# Side-chain substitutions in a nanobody against ribosomal protein L11 methyltransferase

The target was ribosomal protein L11 methyltransferase from Gammaproteobacteria, possibly a single domain of it.

Target sequence: MVANILAGPLRELAPIISTLPRQGGHLGLSGVLATQADSVAQAYQEQFTLDPVAEKEEWCRITGVKK

Starting nanobody, numbered sequentially: QVQLQESGGGLVQAGGSLRLSCAASGNTFNINPMGWYRQAPGKERELVASISKDGTTNYADSVKGRFTISRDNAKNTVYLQMNSLKPEDTAVYYCAALGIYYDSGGGDIEVEYLYWGQGTQVTVSS

This is the structural model for those sequences.
Amino acid sequence: MVANILAGPLRELAPIISTLPRQGGHLGLSGVLATQADSVAQAYQEQFTLDPVAEKEEWCRITGVKK
Amino acid sequence: QVQLQESGGGLVQAGGSLRLSCAASGNTFNINPMGWYRQAPGKERELVASISKDGTTNYADSVKGRFTISRDNAKNTVYLQMNSLKPEDTAVYYCAALGIYYDSGGGDIEVEYLYWGQGTQVTVSS
């Protein structure tokens, strides 16, 4: 199996992924192009306090803490 | 490594029912959730339903009330019961499983992989 770019699935699965960490737990989302970072982050912002995303790199990782 | 094997597709008349199965094998400790996508000719692949190990489910609006996802954790198998099928449900259905790491006693997660099955054809005739 080869891991692929995950932005679409991360948006689509956000309702169920968001249930996995406990309150205060940390989330890391890898495999996101910087150009897609805002749309992916938007899917998680209601359930998580997200860290700022650096736009200097082609690939980014979205992180945050479960509210 | 995780392998996903779908079964249960076929040809059915509109209004009919089918049940899809997806058995996961290999290193299944680190997969959660599992679910189903579908792709019709000329369309983008779309999420149909997903289910976590604890039984939490999510459905696309287009299938809500008609499709039911369930799982057997002992068998690492998920099922999609498809009722009241319409020609618009015609697609290749793909099982998917999300690879995650757990850290800090399971309170933290890292999402890194998505595993795909080979797909099973569902054809709904009018």

All structures here are predictions, and each verdict on binding was computed from their interfaces rather than measured.

## 1. D108T/Y115F

The D108T/Y115F mutant ranked level with the starting design, which remained the template, the best design so far and the parent of the next mutant. In CDR3, Asp108 had hydrogen-bonded to the side chain and backbone of target His26, whereas threonine only grazed it. A new backbone bond from binder Gly107 to that histidine may have compensated. Neither aromatic residue at 115 made a lasting contact.

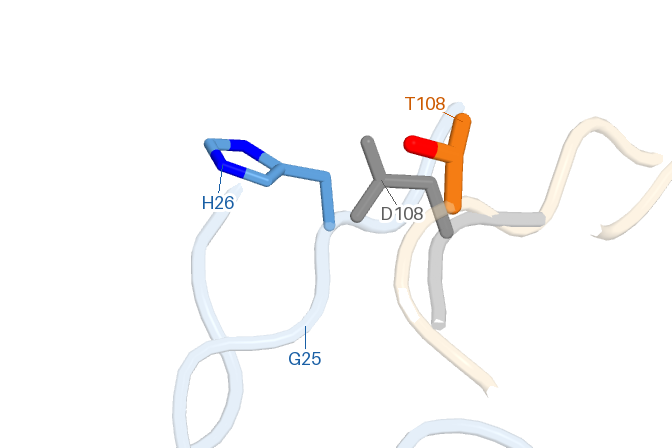
D108T beside target Gly25 and His26, with the old side chain gray, the new one orange and target residues blue. The close-ups each come from a single predicted structure, whose polar contacts are dashed; the text counts only contacts that most of the models share.

## 2. T56R/E112Q

T56R/E112Q was predicted to be harmless but brought no gain and was not kept. Arg56 in CDR2 rested against target Thr19, which threonine had only brushed. Position 112 in CDR3 stayed at the fringe of the interface with or without its charge.

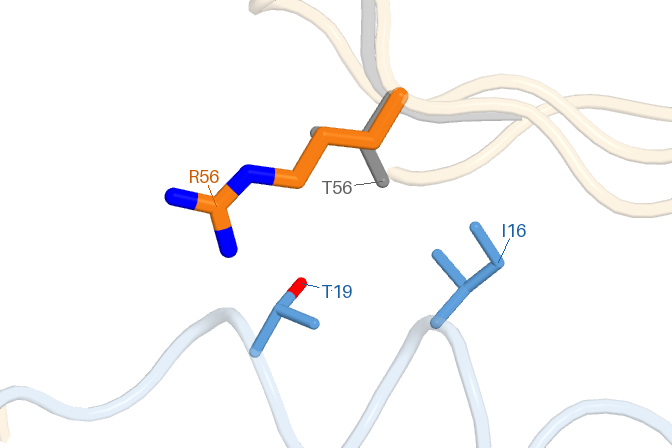
T56R near target Ile16 and Thr19.

## 3. G107A/L114A

G107A/L114A was a poorer predicted binder than the template. In CDR3, Leu114 had lain against target Pro9, and Gly107 had skimmed the target around Arg22 and Gly25. The mutant could not be placed reliably, so its contacts are unknown. Lost nonpolar contact at 114 is a plausible cause, but the two substitutions were not separated.

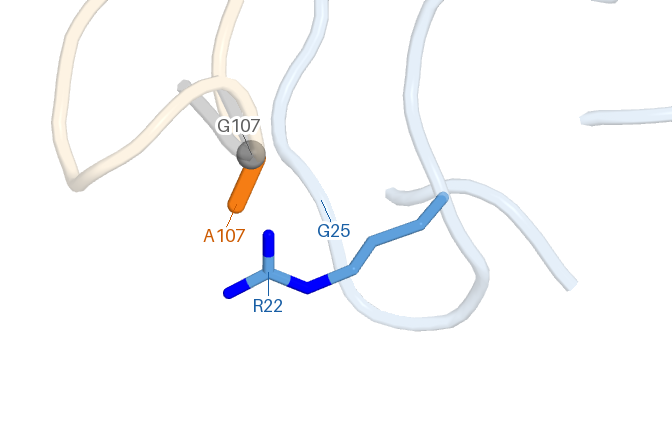
G107A near target Arg22 and Gly25.

## 4. N58L/Y102R

With N58L/Y102R the design ranked higher, and both substitutions entered the template. Asn58 in CDR2 had contacted only target Pro15, while leucine also reached Leu13 and Ile16 in the same helical region. A branched hydrocarbon suits this nonpolar patch better than an amide, which probably explains the gain. Arg102 in CDR3 made just a glancing contact with target Leu20, where tyrosine had made no steady one, though it may have contributed.

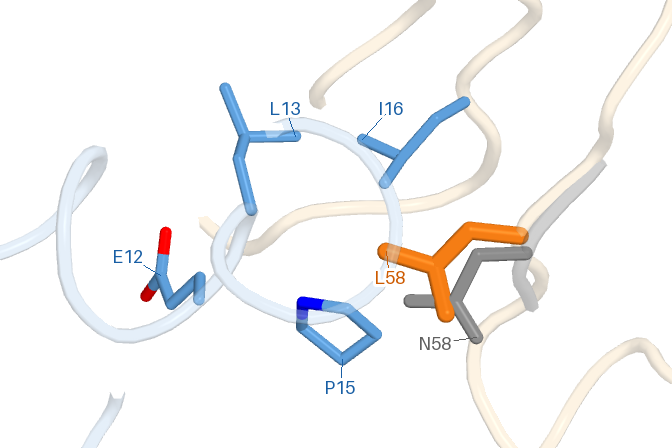
N58L with target Glu12, Leu13, Pro15 and Ile16.

## 5. S52T/L58Y

S52T/L58Y ranked far lower and was discarded. Thr52 in CDR2 met target Ile16 as serine had. Tyr58 kept leucine's contact with target Pro15 but lost Leu13 and Ile16, suggesting that the large, rigid ring fitted the patch poorly.

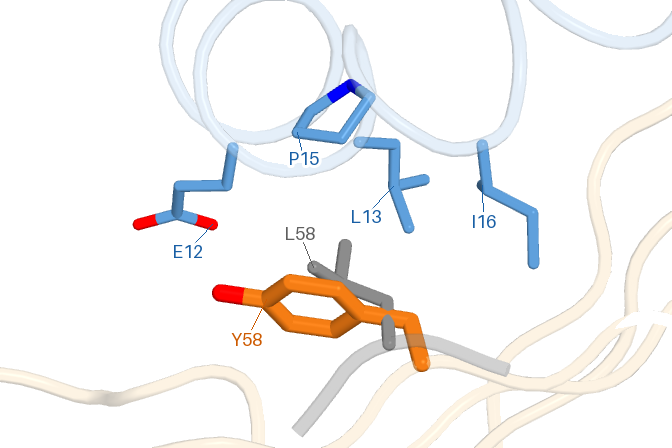
L58Y with target Glu12, Leu13, Pro15 and Ile16.

## 6. L98F/D108S

L98F/D108S left the ranking about the same, and the template stood. Leu98 in CDR3 had contacted target Ile17, and phenylalanine added Pro9, Leu10 and Leu13. Meanwhile, Ser108 kept the hydrogen bond to the backbone of target His26 but not to its side chain, and binder Leu58 lost target Ile16. Gains and losses may have cancelled.

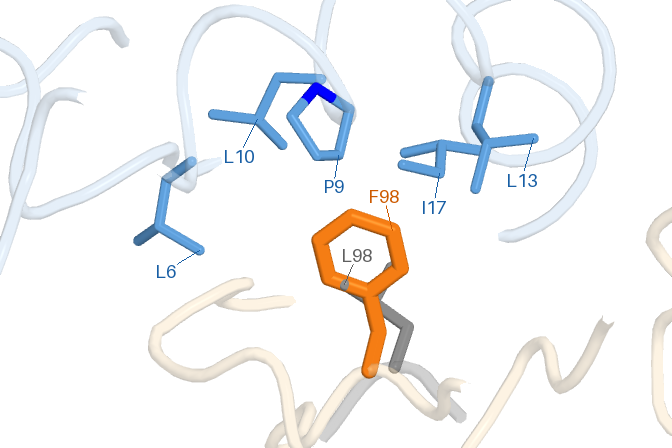
L98F among target Pro9, Leu10, Leu13 and Ile17.

## 7. L58M/L114W

The pair L58M/L114W was predicted to be very harmful. Met58 retained leucine's partners, and Trp114 spread from target Pro9 onto Leu6 and Leu13. However, framework Tyr37 lost its hydrogen bond to target Glu12, and binder Ser52 lost target Ile16. The bulky indole may have disturbed its surroundings, although a cost from the flexible methionine cannot be excluded.

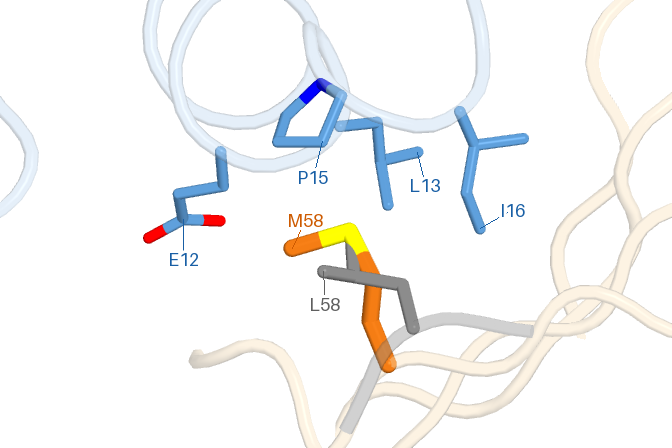
L58M with target Glu12, Leu13, Pro15 and Ile16.

## 8. G107I/Y113W

G107I/Y113W was about as good a predicted binder as the template and was not adopted. Both original CDR3 residues had touched the target only lightly. Ile107 formed a main-chain hydrogen bond with target His26, and Trp113 leaned on target Met1. The contacts do not explain why these additions brought no gain.

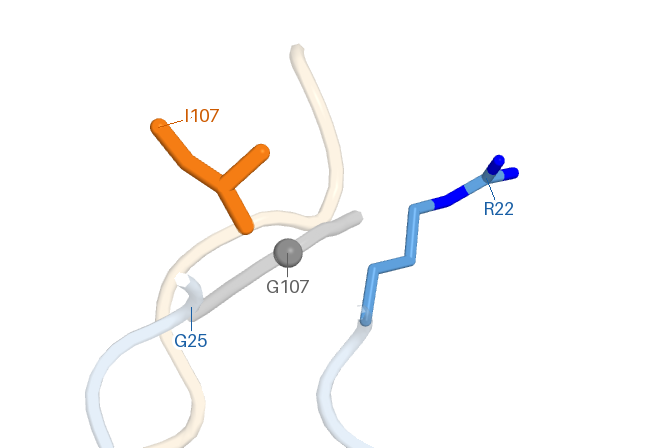
G107I near target Arg22 and Gly25.

## 9. G106S/G107N

The ranking hardly moved with G106S/G107N, so the template was retained. Ser106 lost glycine's faint contact with target Arg22. Asn107 settled against target Pro21, Arg22 and Gly25, previously only skimmed, and hydrogen-bonded to the arginine's backbone. This stretch of CDR3 apparently had room for side chains.

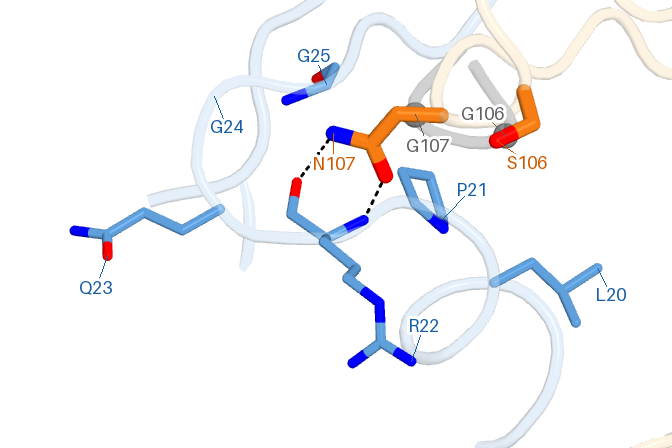
G106S/G107N alongside the target segment from Leu20 to Gly25.

## 10. I109A/L114R

I109A/L114R was a much poorer predicted binder. Ala109 preserved the main-chain pairing of CDR3 with target His26 and Gly28, but of isoleucine's nonpolar partners, target Leu20, Pro21 and Leu27, it kept only the proline. Arg114 still met target Pro9, added Leu6 and bonded to the backbone of Ile5, while binder Tyr37 lost its bond to target Glu12. An underfilled site at 109 and a charge amid nonpolar residues at 114 could both have mattered.

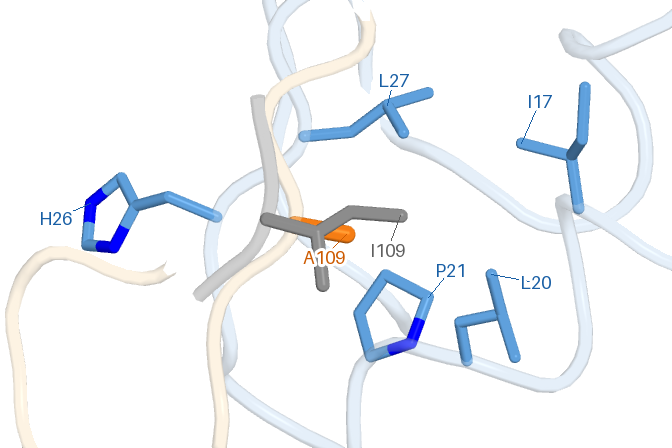
I109A with target Ile17, Leu20, Pro21, His26 and Leu27.

## 11. L58D/V111E

L58D/V111E ranked far below the template. No dependable binding arrangement emerged, so only the old contacts offer a reason. Binder Leu58 had covered target Leu13, Pro15 and Ile16, and Val111 in CDR3 had sat against target Leu10 and Leu29. Both substitutions would push a carboxylate onto hydrophobic surface, where shedding its water is likely to be costly.

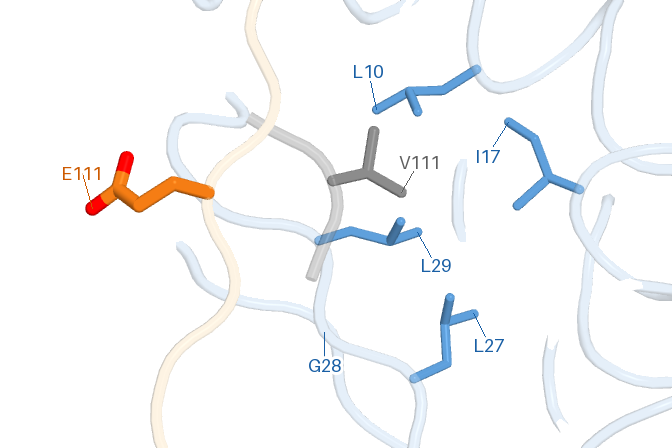
V111E superimposed on the template's pose, with target Leu10, Ile17, Leu27, Gly28 and Leu29.

## 12. L98V/L114M

L98V/L114M was predicted to be helpful, and this mutant became the template. Val98 gave up leucine's contact with target Ile17 and only brushed Ile5 and Leu13. Met114 kept target Pro9, added Ile5 and formed a main-chain hydrogen bond with Ala3. Nearby, binder Val111 met target Ile5, binder Glu112 paired with that residue's backbone, and binder Tyr113 reached target Val2. Together, the smaller valine and unbranched methionine seem to have let CDR3 lie along the target's N-terminal strand.

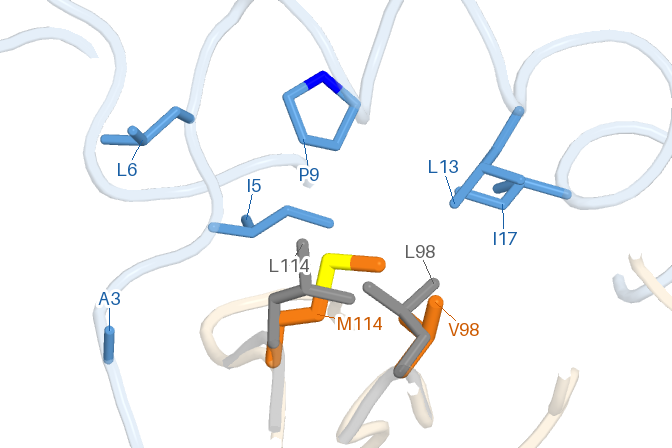
L98V/L114M with target Ala3, Ile5, Pro9, Leu13 and Ile17.

## 13. E110Q/V111N

The E110Q/V111N mutant ranked lower and was dropped. Gln110 replaced glutamate's salt bridge to target Arg61 with a hydrogen bond and lost the bond to target Ser30. Asn111 maintained backbone pairing with target Gly28 and Ser30 but lost valine's contacts with Ile5 and Leu29. As with V111E, a polar group at 111 probably suited the site poorly, though the change at 110 may have shared the cost.

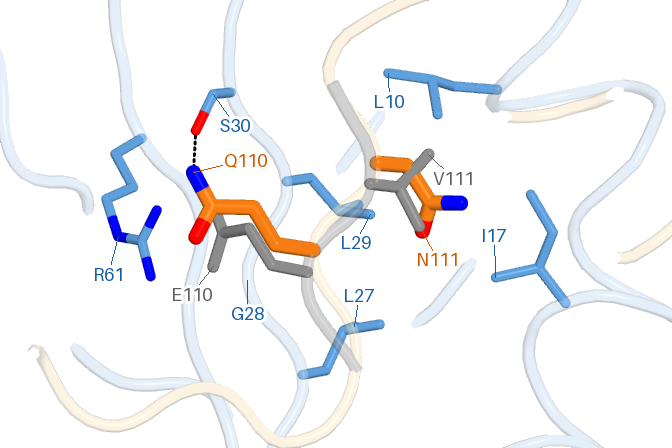
E110Q/V111N with target Gly28, Leu29, Ser30 and Arg61.

## 14. L58G/I109L

Combining L58G and I109L gave a poorer predicted binder. Leu109 reproduced isoleucine's contacts, whereas Gly58, having no side chain, lost target Leu13, Pro15 and Ile16. Leaving that patch is the simplest explanation, but the backbone bonds from CDR3 to target Ala3 and Ile5 also disappeared.

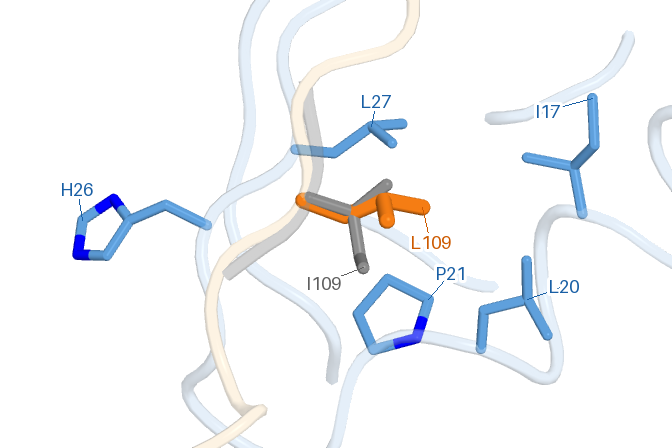
I109L with target Ile17, Leu20, Pro21, His26 and Leu27.

## 15. I109L/E110K

I109L/E110K was predicted to be harmless, and the template stayed in place. Leu109 again matched isoleucine against target Leu20, Pro21 and Leu27. Lys110 lost both the salt bridge to target Arg61 and the hydrogen bond to Ser30, so these appear dispensable. This tolerance points to V111N and L58G as the likelier causes of the two preceding declines.

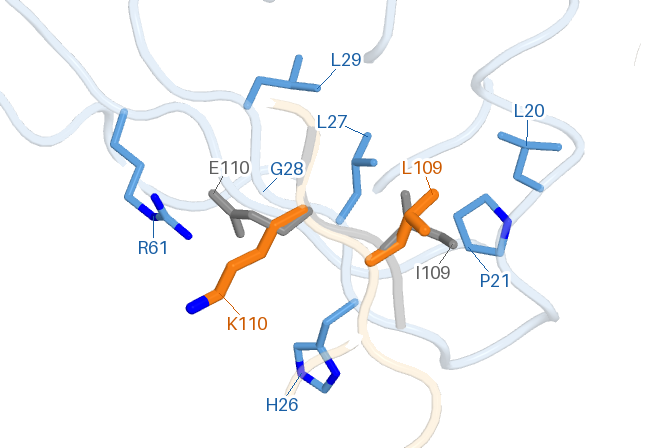
I109L/E110K with target Leu20, Pro21, Leu27, Gly28 and Arg61.

## 16. T57I/E112M

T57I/E112M ranked alongside the template and was not carried forward. Position 57 in CDR2 made only marginal contact with target Ile16 in either form. Met112 lost glutamate's contact with target Ser30 and its main-chain bond with Ile5, while binder Thr56 gained target Ile16. Neither substituted side chain seemed critical.

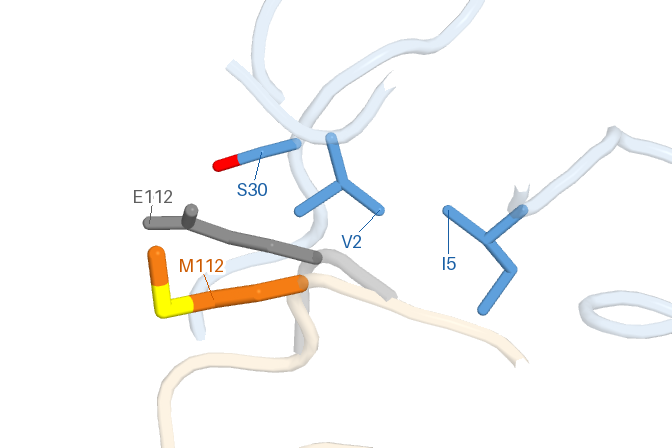
E112M near target Val2, Ile5 and Ser30.

## 17. P33G/Y115F

Predicted binding was essentially unchanged by P33G/Y115F, which was set aside. Gly33 in CDR1 only grazed target Ile16, where proline had rested, and Phe115 lost tyrosine's contact with target Val2. The nanobody shifted, with framework Tyr37 taking over from Leu47 against target Glu12 and Leu13, which may have absorbed the losses.

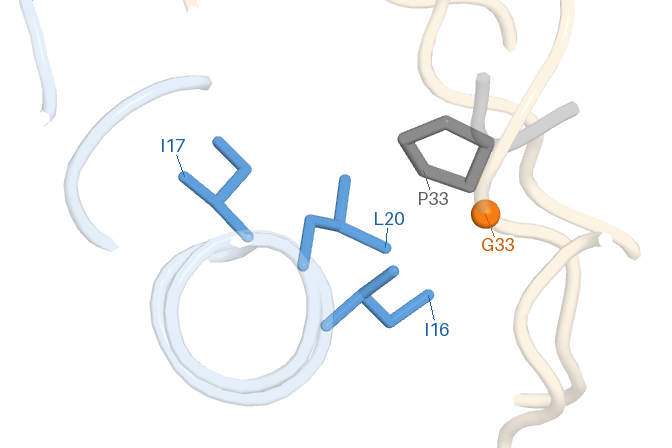
P33G near target Ile16, Ile17 and Leu20.

## 18. G106T/I109V

G106T/I109V was a better predicted binder and replaced the template. Val109, though smaller than isoleucine, retained target Leu20, Pro21 and Leu27 and the backbone pairing with His26 and Gly28. Where Gly106 had barely reached target Arg22, the backbone of Thr106 now hydrogen-bonded to it, as did that of binder Gly105. Threonine may have steadied the loop, or valine may have let it settle closer; neither was tested alone.

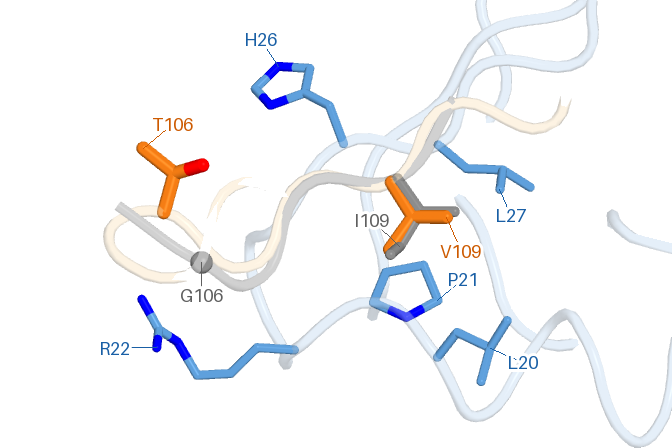
G106T/I109V with target Leu20, Pro21, Arg22, His26 and Leu27.

## The final design and what the predictions favored

The last mutant was the best overall and ranked far higher than the starting nanobody, with a confidently predicted interface. It carried N58L/L98V/Y102R/G106T/I109V/L114M.

Final sequence: QVQLQESGGGLVQAGGSLRLSCAASGNTFNINPMGWYRQAPGKERELVASISKDGTTLYADSVKGRFTISRDNAKNTVYLQMNSLKPEDTAVYYCAAVGIYRDSGTGDVEVEYMYWGQGTQVTVSS

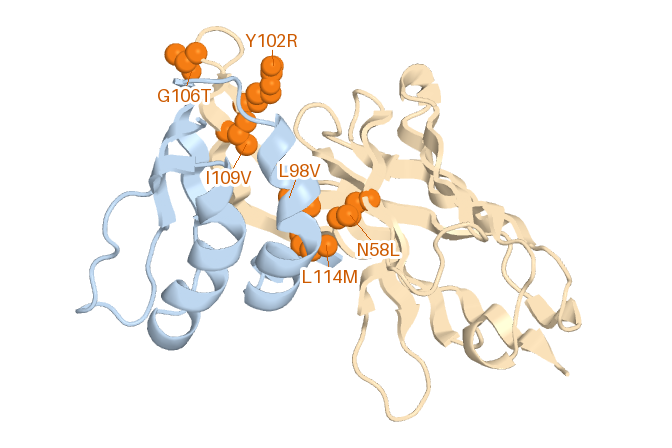
The whole final complex, with the target pale blue, the binder pale orange and side chains that differ from the start as orange spheres.

The predictions favored a CDR3 that paired its backbone with the target's strands. Binder Val109 and Val111 bonded along target His26, Gly28 and Ser30, while binder Met114 and the adjoining framework Trp116 paired with target Ala3 and Met1. The binder's backbone from Ser104 to Gly107 held target Arg22. On the target's helical surface, binder Pro33, Ser50 and Ser52 surrounded target Ile16, and framework Tyr37 and Leu47 met target Glu12.

Among side chains, the predictions favored moderately sized hydrophobic residues, though each preference is inferred from paired substitutions. Leucine at 58 suited target Leu13, Pro15 and Ile16. Valine, isoleucine or leucine at 109 covered target Leu20, Pro21 and Leu27, and valine at 111 fitted target Ile5 and Leu29. Methionine at 114, accompanied by valine at 98, suited target Ile5 and Pro9. The binder's acidic residues at 108, 110 and 112 were replaceable.

The changes to avoid, judging by the lower-ranked mutants, were at binder positions 58, 109, 111 and 114: trimming to glycine or alanine, placing polar or charged groups against nonpolar surface, and introducing a large aromatic ring at 58 or 114.